Q: What is the target, and where is the site?

A: It is a lipocalin-like protein from Flavobacterium. The site spans a helix, neighbouring strands and several loops.

Q: The target sequence is: MMKKLIVLLSLVFMYSCSSDESQDGMSIDGGYNINAKINPPQWIQGTWIDSKGQIFEFTKSDITCNSYGNLYSAKGEVQYYIIQDEDPEITQTQTDDSYILQYKNSASSKRTYSFVKISDTEIESKGAFKGIYTKK

The starting binder, a nanobody, is: QVQLQESGGGLVQPGGSLRLSCAASGFNISRYAMSWVRQAPGEGREWVSSIDSVQGFTFYAKSVKGRFTIARDNVKNTLYLLMDSLKSDDTAVYYCAKGGYFSLDTIDSWGQGTQVTVSS

In silico complex, binder last:
């Protein structure tokens, strides 16, 4: 059970020997290709900080939030469900001014990341970790 | 200063139930991910369950999912672990932790632990 998050991520990526094109979108363990399903748009990528010191980081393949010293990761939560043999049911939608990522936490609840662009330097989180964030 | 004090452990027969409590002081548990971690004799520490600070979402190790329930009382500043259908493999010292969301690496504070013994 040591290195749980790293081990979980490694298990998801055990598809390296199956990079032939006949198995696109499926790992050799039968899990999701998470990098194909979490794709924050370019305009939101980078680091954003709110007045409480919470920090969002958006990459090409993840949303993370450092909240009071605890690191939350959308990719990490999705991998948790995949390791549990559950379908996280990931959905993404975006417009020029918004980005929404949702996935199941349980049969009856969902994690929602929802962002609205206020300006080139400000976004509002309306979902998880609500508030106004300024680009760093 | 952050303090975490576990209680509610004890000896129980297989199939039995226990409720562990963790009284927190020096911080507001509603602002942090909170976790339970256990250590069986001669073993490393094992993450058991977490509750997040965002929407109160709960996460469980596969070995305990469906049997254990994590909860918190923000008024009492107390974390709970309700343990049902206990098995001998659940015998361990149980620790309350500040942090520990998905991983032991993010824990910044630990309690002293409470012993749970499941024996026939």
């Amino acid at each position: 059970m040591m290195k749980k998050l790293i081990v979980l991520l490694s298990l998801v990526f055990m598809y390296s020997c199956s990079s032939d094109e006949s198995q696109d979108g499926m790992s050799i363990d039968g899990g999701y290709n998470i990098n194909a399903k979490i794709n924050p748009p370019q305009w939101i990528q980078g680091t954003w900080i709110d007045s409480k010191g919470q920090i969002f980081e958006f990459t090409k393949s993840d949303i993370t939030c450092n909240s009071y010293g605890n690191l939350y990761s959308a990719k990490g939560e999705v991998q948790y469900y995949i390791i549990q043999d559950e379908d996280p049911e990931i959905t993404q939608t975006q417009t020029d001014d918004s980005y929404i990522l949702q996935y199941k936490n349980s049969a009856s609840s969902k994690r929602t990341y929802s962002f609205v662009k206020i300006s080139d330097t400000e976004i509002e989180s309306k979902g998880a970790f609500k508030g106004i964030y300024t680009k760093k | 200063q952050v303090q975490l004090q576990e209680s509610g452990g004890g000896l129980v027969q297989p199939g039995g139930s226990l409720r562990l409590s963790c009284a927190a002081s020096g911080f507001n548990i509603s602002r942090y991910a909170m976790s339970w971690v256990r250590q069986a004799p001669g073993e490393g520490r094992e993450w058991v369950s977490s509750i997040d600070s965002v929407q109160g979402f709960t996460f469980y190790a596969k070995s305990v999912k469906g049997r254990f329930t994590i909860a918190r009382d923000n008024v009492k500043n107390t974390l709970y672990l309700l343990m049902d259908s206990l098995k001998s493999d659940d015998t361990a010292v149980y620790y309350c932790a500040k942090g520990g969301y998905f991983s032991l690496d993010t824990i910044d504070s630990w309690g002293q632990g409470t012993q749970v013994t499941v024996s026939s």

How should I read the results?

A: All structures and binding changes here are computed predictions, not measurements. Numbering runs sequentially along each chain rather than following an antibody scheme. Each round is compared with the incumbent, the best design so far.

Q: Should G99L be considered a gain-of-binding substitution?

A: Yes, it is predicted to gain binding, and it becomes the incumbent. In the binder's CDR3, Gly99 only grazes target Asn70, whereas Leu99 rests against both Gly69 and Asn70. The pose shifts, and binder Arg31, Ala33 and Ser53 gain hydrogen bonds to that asparagine, though Val54 leaves target Ala128. Leucine probably fills space that glycine leaves empty.

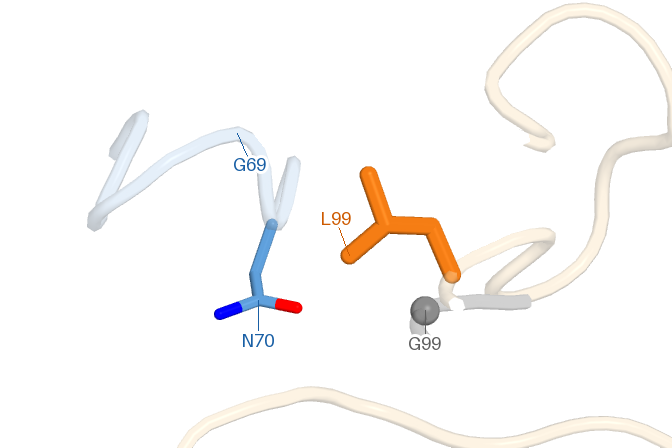
G99L beside target Gly69 and Asn70, with the old side chain gray, the new one orange and target residues blue. These views use one predicted model apiece and draw its polar contacts as dashes; the text follows the consensus of the predictions, so the two can differ.

Q: Which direction does binding move with V54W and Y101L together?

A: Sharply upward in the prediction, and both are carried forward. In CDR2, Val54 touches target Tyr72 and Phe129; the larger Trp54 also reaches Arg111, Tyr113 and Ala128. In CDR3, Leu101 keeps the tyrosine's contact with target Tyr72 but gives up hydrogen bonds to Glu77 and Arg111. Better nonpolar packing on this aromatic patch may explain the gain, but neither substitution can be credited alone.

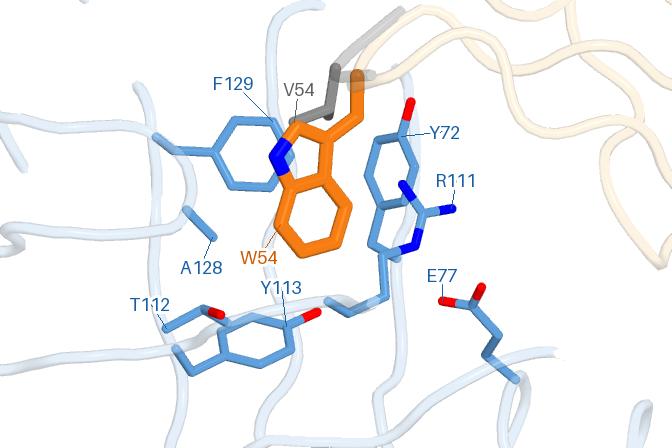
V54W among target Tyr72, Arg111, Tyr113, Ala128 and Phe129.

Q: What would you anticipate from L104P?

A: A steep decline in predicted binding, so the incumbent stays. Binder Leu104 has no lasting target contact, yet with proline the nanobody cannot be placed reliably. The contacts do not explain this; proline's constrained backbone may distort CDR3.

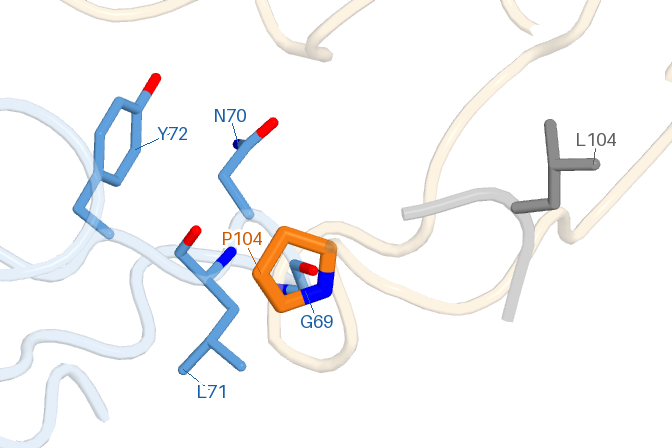
L104P laid onto the earlier design's pose, near target Gly69, Asn70, Leu71 and Tyr72.

Q: Should I prioritize F102L combined with L104P?

A: No, modelled binding falls a long way. Binder Phe102 lies against Glu77 and Tyr80 on the target helix, Leu104 has no steady partner, and the variant has no dependable pose. Since L104P is already damaging alone, this round says little about Leu102.

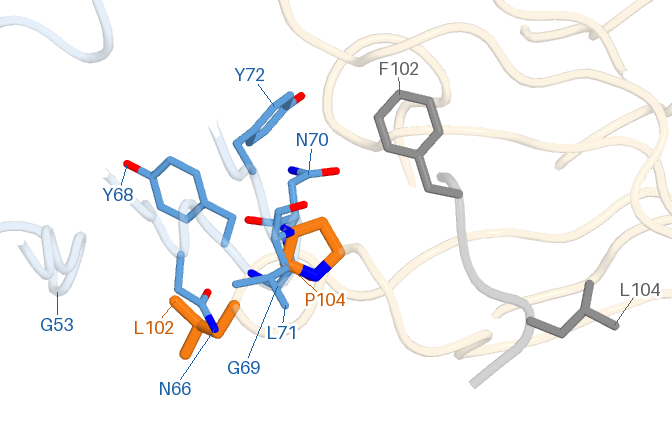
F102L and L104P laid onto the earlier design's pose, with target residues including Tyr68, Asn70 and Tyr72.

Q: Does W54I make this a weaker binder?

A: It is predicted to be stronger, in fact, and becomes the incumbent. Ile54 keeps target Tyr72, Arg111 and Phe129 while letting go of Tyr113 and Ala128, and binder Phe57 regains a contact with target Asn105 lost in the second round. A compact hydrophobic side chain may let its neighbours settle better, so touching more residues need not mean a better fit.

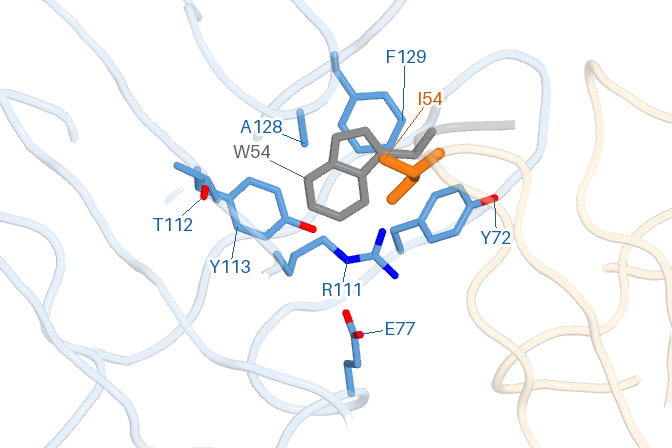
W54I among target Tyr72, Arg111, Tyr113, Ala128 and Phe129.

Q: What's the likely effect of F59L?

A: A large predicted loss, leaving the incumbent in place. Phe59, in the binder's CDR2, lies along the target helix against Glu77, Tyr80 and Tyr81. With leucine, no convincing arrangement emerges. Hydrophobicity alone seems insufficient, perhaps because those tyrosines need a broad, flat ring against them.

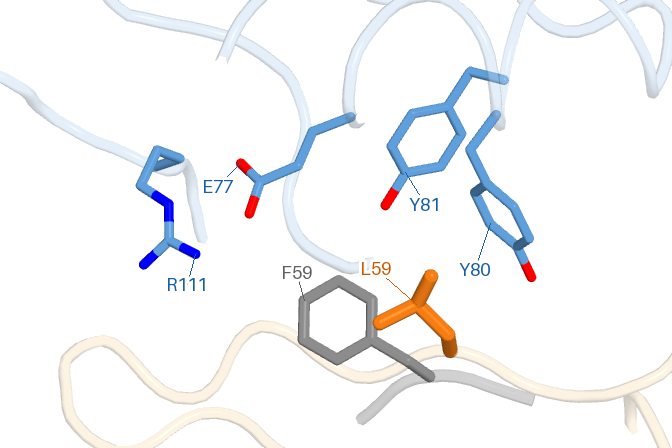
F59L beside target Glu77, Tyr80, Tyr81 and Arg111.

Q: Should Q55E with F57L count as a gain-of-binding variant?

A: No, it is expected to lose much of its binding. In CDR2, Gln55 hydrogen-bonds to target Arg111 and the backbone of Lys110, while Phe57 covers target Asn105, Ser109, Lys110 and Arg111. Glu55 forms a salt bridge with Arg111 but drops the backbone bond, and Leu57 touches only Arg111. The new charge pair apparently cannot repay the losses, though this round cannot divide the blame.

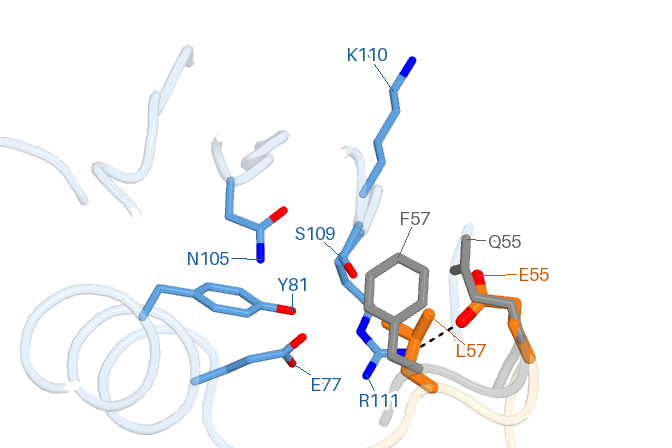
Q55E and F57L near target Asn105, Ser109, Lys110 and Arg111.

Q: Which way does binding move with T58D?

A: Nowhere much; the prediction stays about flat, and the incumbent keeps Thr58. Either side chain at this CDR2 position merely brushes target Tyr80, which probably explains the indifference. Binder Lys65 loses a hydrogen bond to target Gln84 without evident cost.

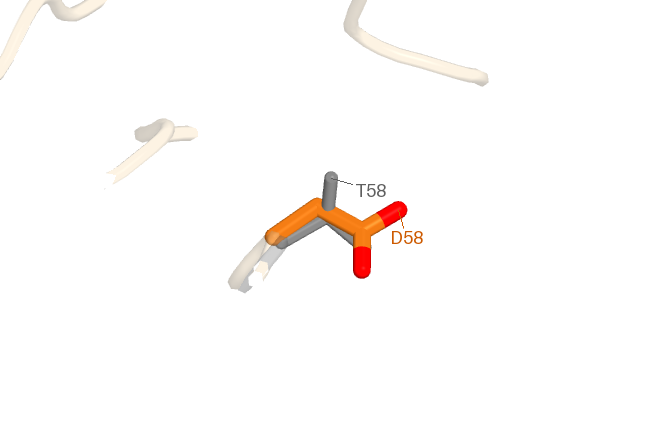
T58D, with no target residue close enough to be drawn.

Q: If D52R and F102S went in together, what would you anticipate?

A: A severe decline in computed binding. Asp52 in CDR2 touches target Tyr72 and forms a salt bridge with Arg111, while binder Phe102 now sits against target Tyr72, Gly76 and Glu77. The variant has no trustworthy pose. Arginine would put like charges together and serine would remove a ring's packing, so either could be responsible.

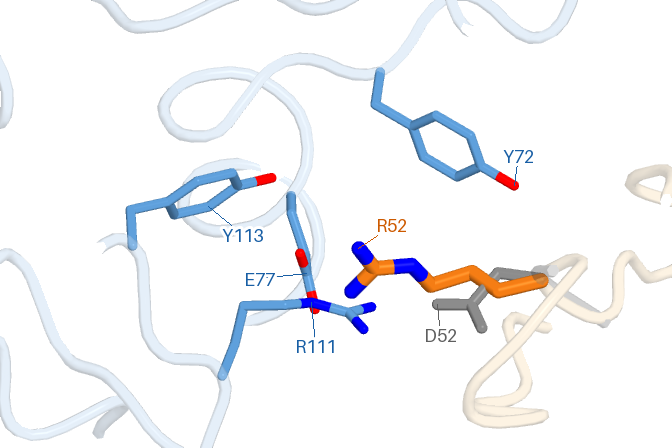
D52R laid onto the earlier design's pose, beside target Tyr72, Glu77, Arg111 and Tyr113.

Q: Should I prioritize Q55G when choosing binders to make?

A: No, deprioritize it; predicted binding falls heavily. Glycine forfeits the glutamine's hydrogen bonds to target Lys110 and Arg111. The binder shifts, and although its Phe102 picks up target Tyr80, its Ile54, Lys62 and Lys65 lose interactions with target Tyr72, Ile83 and Gln84, respectively. Gln55 appears to help position the wider interface.

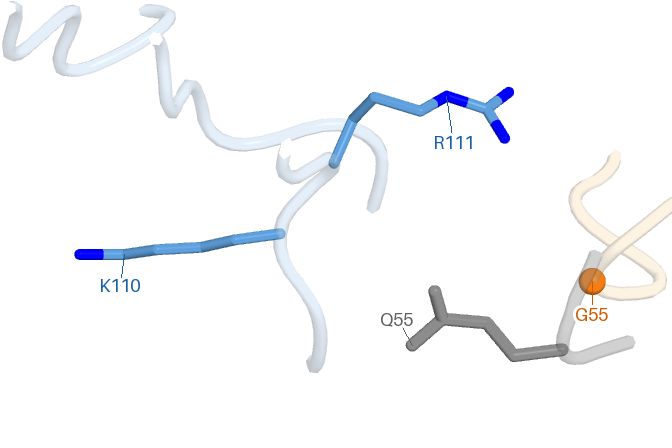
Q55G beside target Lys110 and Arg111.

Q: Could you tell me whether I54K weakens the binder?

A: Yes, it is modelled as far weaker. Ile54 nestles against target Tyr72, Arg111 and Phe129, whereas the lysine variant finds no reliable placement. A positive charge is probably unwelcome on a largely aromatic patch beside an arginine.

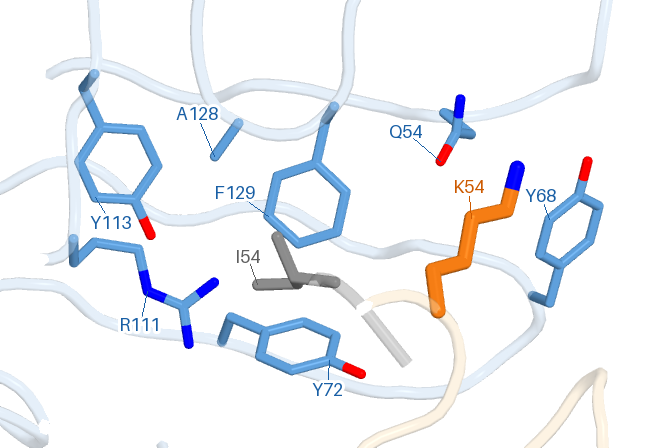
I54K with target residues including Tyr72, Arg111, Tyr113 and Phe129.

Q: What's the likely effect of Q55R?

A: A large loss is predicted. The glutamine's bonds to target Lys110 and Arg111 vanish, and Arg55 finds no stable partner. The pose moves: binder Trp47 meets target Tyr80, but Ile54 leaves target Arg111 and Phe57 leaves target Ser109. Arginine can donate hydrogen bonds, but its length and charge probably fit poorly beside two basic residues.

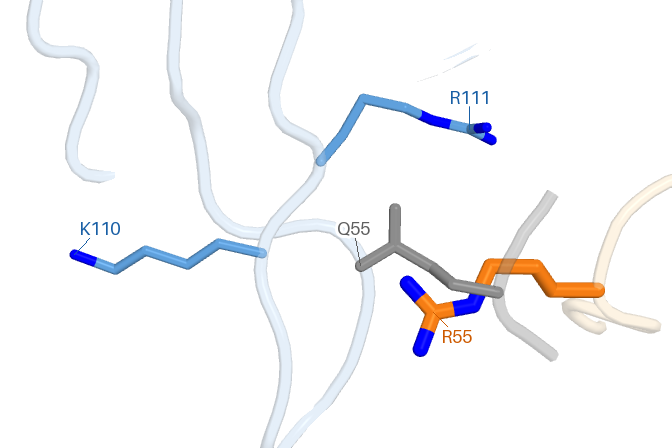
Q55R beside target Lys110 and Arg111.

Q: Is F57R with L99G a gain-of-binding variant?

A: No, computed binding drops greatly. Arg57 trades the phenylalanine's packing for a salt bridge with target Glu77, but also lies near the positive Arg111. Reverting to Gly99 surrenders target Gly69 and Asn70. The shifted binder gains contacts with target Leu71 and Tyr80, yet loses its Asp52 salt bridge and the Ser53 backbone bond to target Tyr72. Both substitutions plausibly contribute.

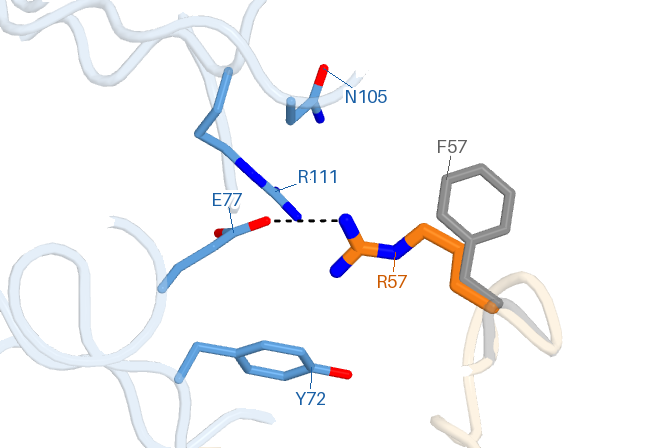
F57R with the old binder laid onto the new pose, near target Tyr72, Glu77, Asn105 and Arg111.

Q: Which direction does binding move with F57Q?

A: Far downward, by prediction. Gln57 hydrogen-bonds to target Tyr81 and the backbone of Asn105, but the ring's packing across Asn105, Ser109, Lys110 and Arg111 is gone. As the pose changes, binder Gln55 loses its hydrogen bonds and Phe59 leaves target Tyr81. New polar bonds seem a poor exchange for a ring lying against long lysine and arginine side chains.

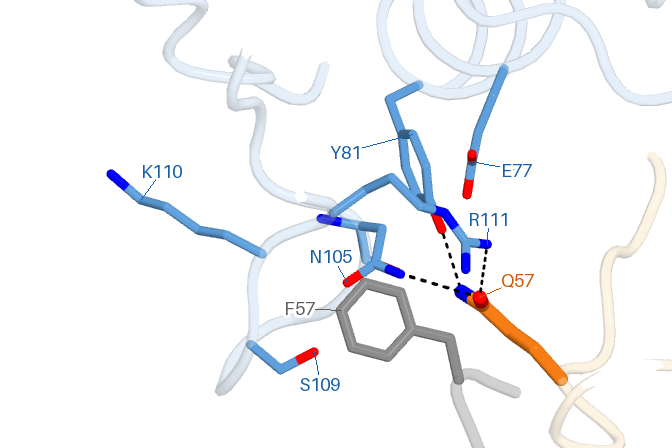
F57Q among target Tyr81, Asn105, Ser109, Lys110 and Arg111.

Q: What outcome would you anticipate for S53Y with F59S?

A: A major decline in predicted binding, with no credible pose. Ser53 in CDR2 hydrogen-bonds to target Tyr72 through both backbone and side chain, and tyrosine may be too bulky there. Ser59 removes the ring that meets target Glu77, Tyr80 and Tyr81. Given F59L, that loss could suffice, so the effect of S53Y remains uncertain.

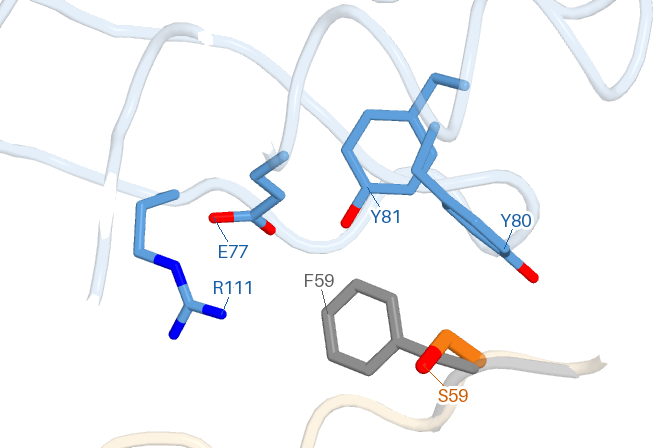
F59S laid onto the earlier design's pose, beside target Glu77, Tyr80, Tyr81 and Arg111.

Q: Does Q55L deserve priority?

A: No, expected binding falls steeply, and the binder's placement becomes uncertain. Leucine is close to glutamine in size, but its side chain cannot hydrogen-bond to target Lys110 or Arg111. Together with the glycine, arginine and glutamate variants, this suggests that the neutral amide is what matters.

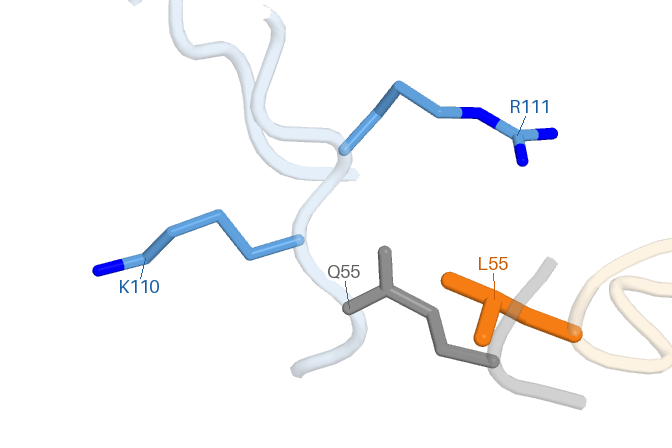
Q55L beside target Lys110 and Arg111.

Q: Would F59I with D105W make a weaker binder?

A: Yes, much weaker in the prediction, without a well-defined pose. Isoleucine removes the ring facing target Glu77, Tyr80 and Tyr81, echoing the other substitutions at binder position 59. Asp105 in CDR3 has no persistent target contact, and the effect of tryptophan there cannot be separated out.

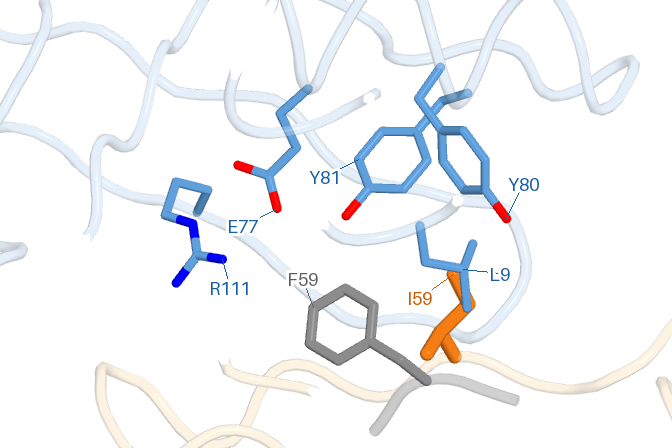
F59I with target residues including Glu77, Tyr80, Tyr81 and Arg111.

Q: What's the likely effect of F57Y?

A: A large predicted loss, so the incumbent stays. Tyr57 still lies against target Ser109, Lys110 and Arg111, but leaves Asn105. It gains a hydrogen bond to the Lys110 backbone just as binder Gln55 loses its own. The added hydroxyl may displace the glutamine, though such modest contact changes only partly explain so large a drop.

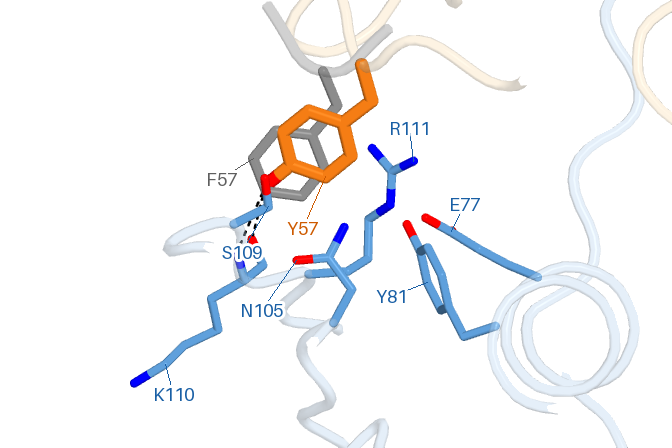
F57Y near target Asn105, Ser109, Lys110 and Arg111.

Q: Which design is best overall?

A: The incumbent from the fifth round, carrying V54I, G99L and Y101L relative to the start. It is predicted to bind far better than the starting nanobody, with a confidently modelled interface.

Its sequence is: QVQLQESGGGLVQPGGSLRLSCAASGFNISRYAMSWVRQAPGEGREWVSSIDSIQGFTFYAKSVKGRFTIARDNVKNTLYLLMDSLKSDDTAVYYCAKLGLFSLDTIDSWGQGTQVTVSS

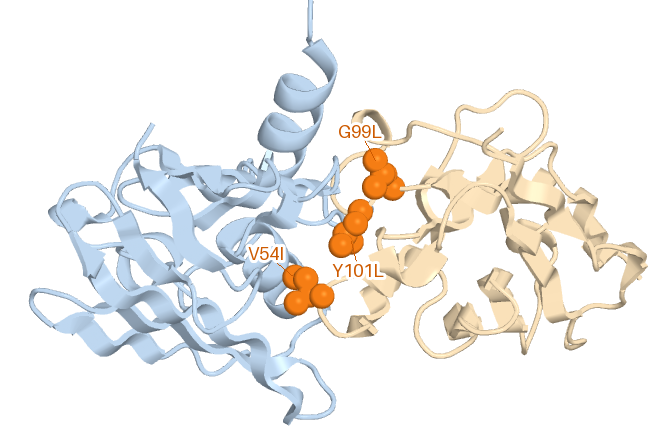
The whole final complex, with the target pale blue, the binder pale orange and the side chains from V54I, G99L and Y101L as orange spheres.

Q: What does this target want from a binder?

A: The predictions favor a closely fitted CDR2 around target Tyr72 and Arg111 and the nearby helix. On the binder, that means a compact hydrophobic residue at 54, glutamine at 55 for hydrogen bonding, phenylalanine at 57 against the target's basic strand, and phenylalanine at 59 against its helix tyrosines. Binder Asp52 and Ser53 supply a salt bridge and hydrogen bonds, although neither is varied alone.

In CDR3, they favor leucine at 99 against target Gly69 and Asn70. Binder Leu101 and Phe102 add nonpolar packing on target Tyr72, with their individual worth less certain. Framework Tyr60, Lys62 and Lys65, never substituted, make polar contacts with the end of the target helix and the acidic loop beyond it.

The predictions argue against positive charge near target Arg111, proline at binder position 104, and replacing Gln55, Phe57 or Phe59, even with similar side chains. A new hydrogen bond or salt bridge is unlikely to help if it costs the contacts those residues already make.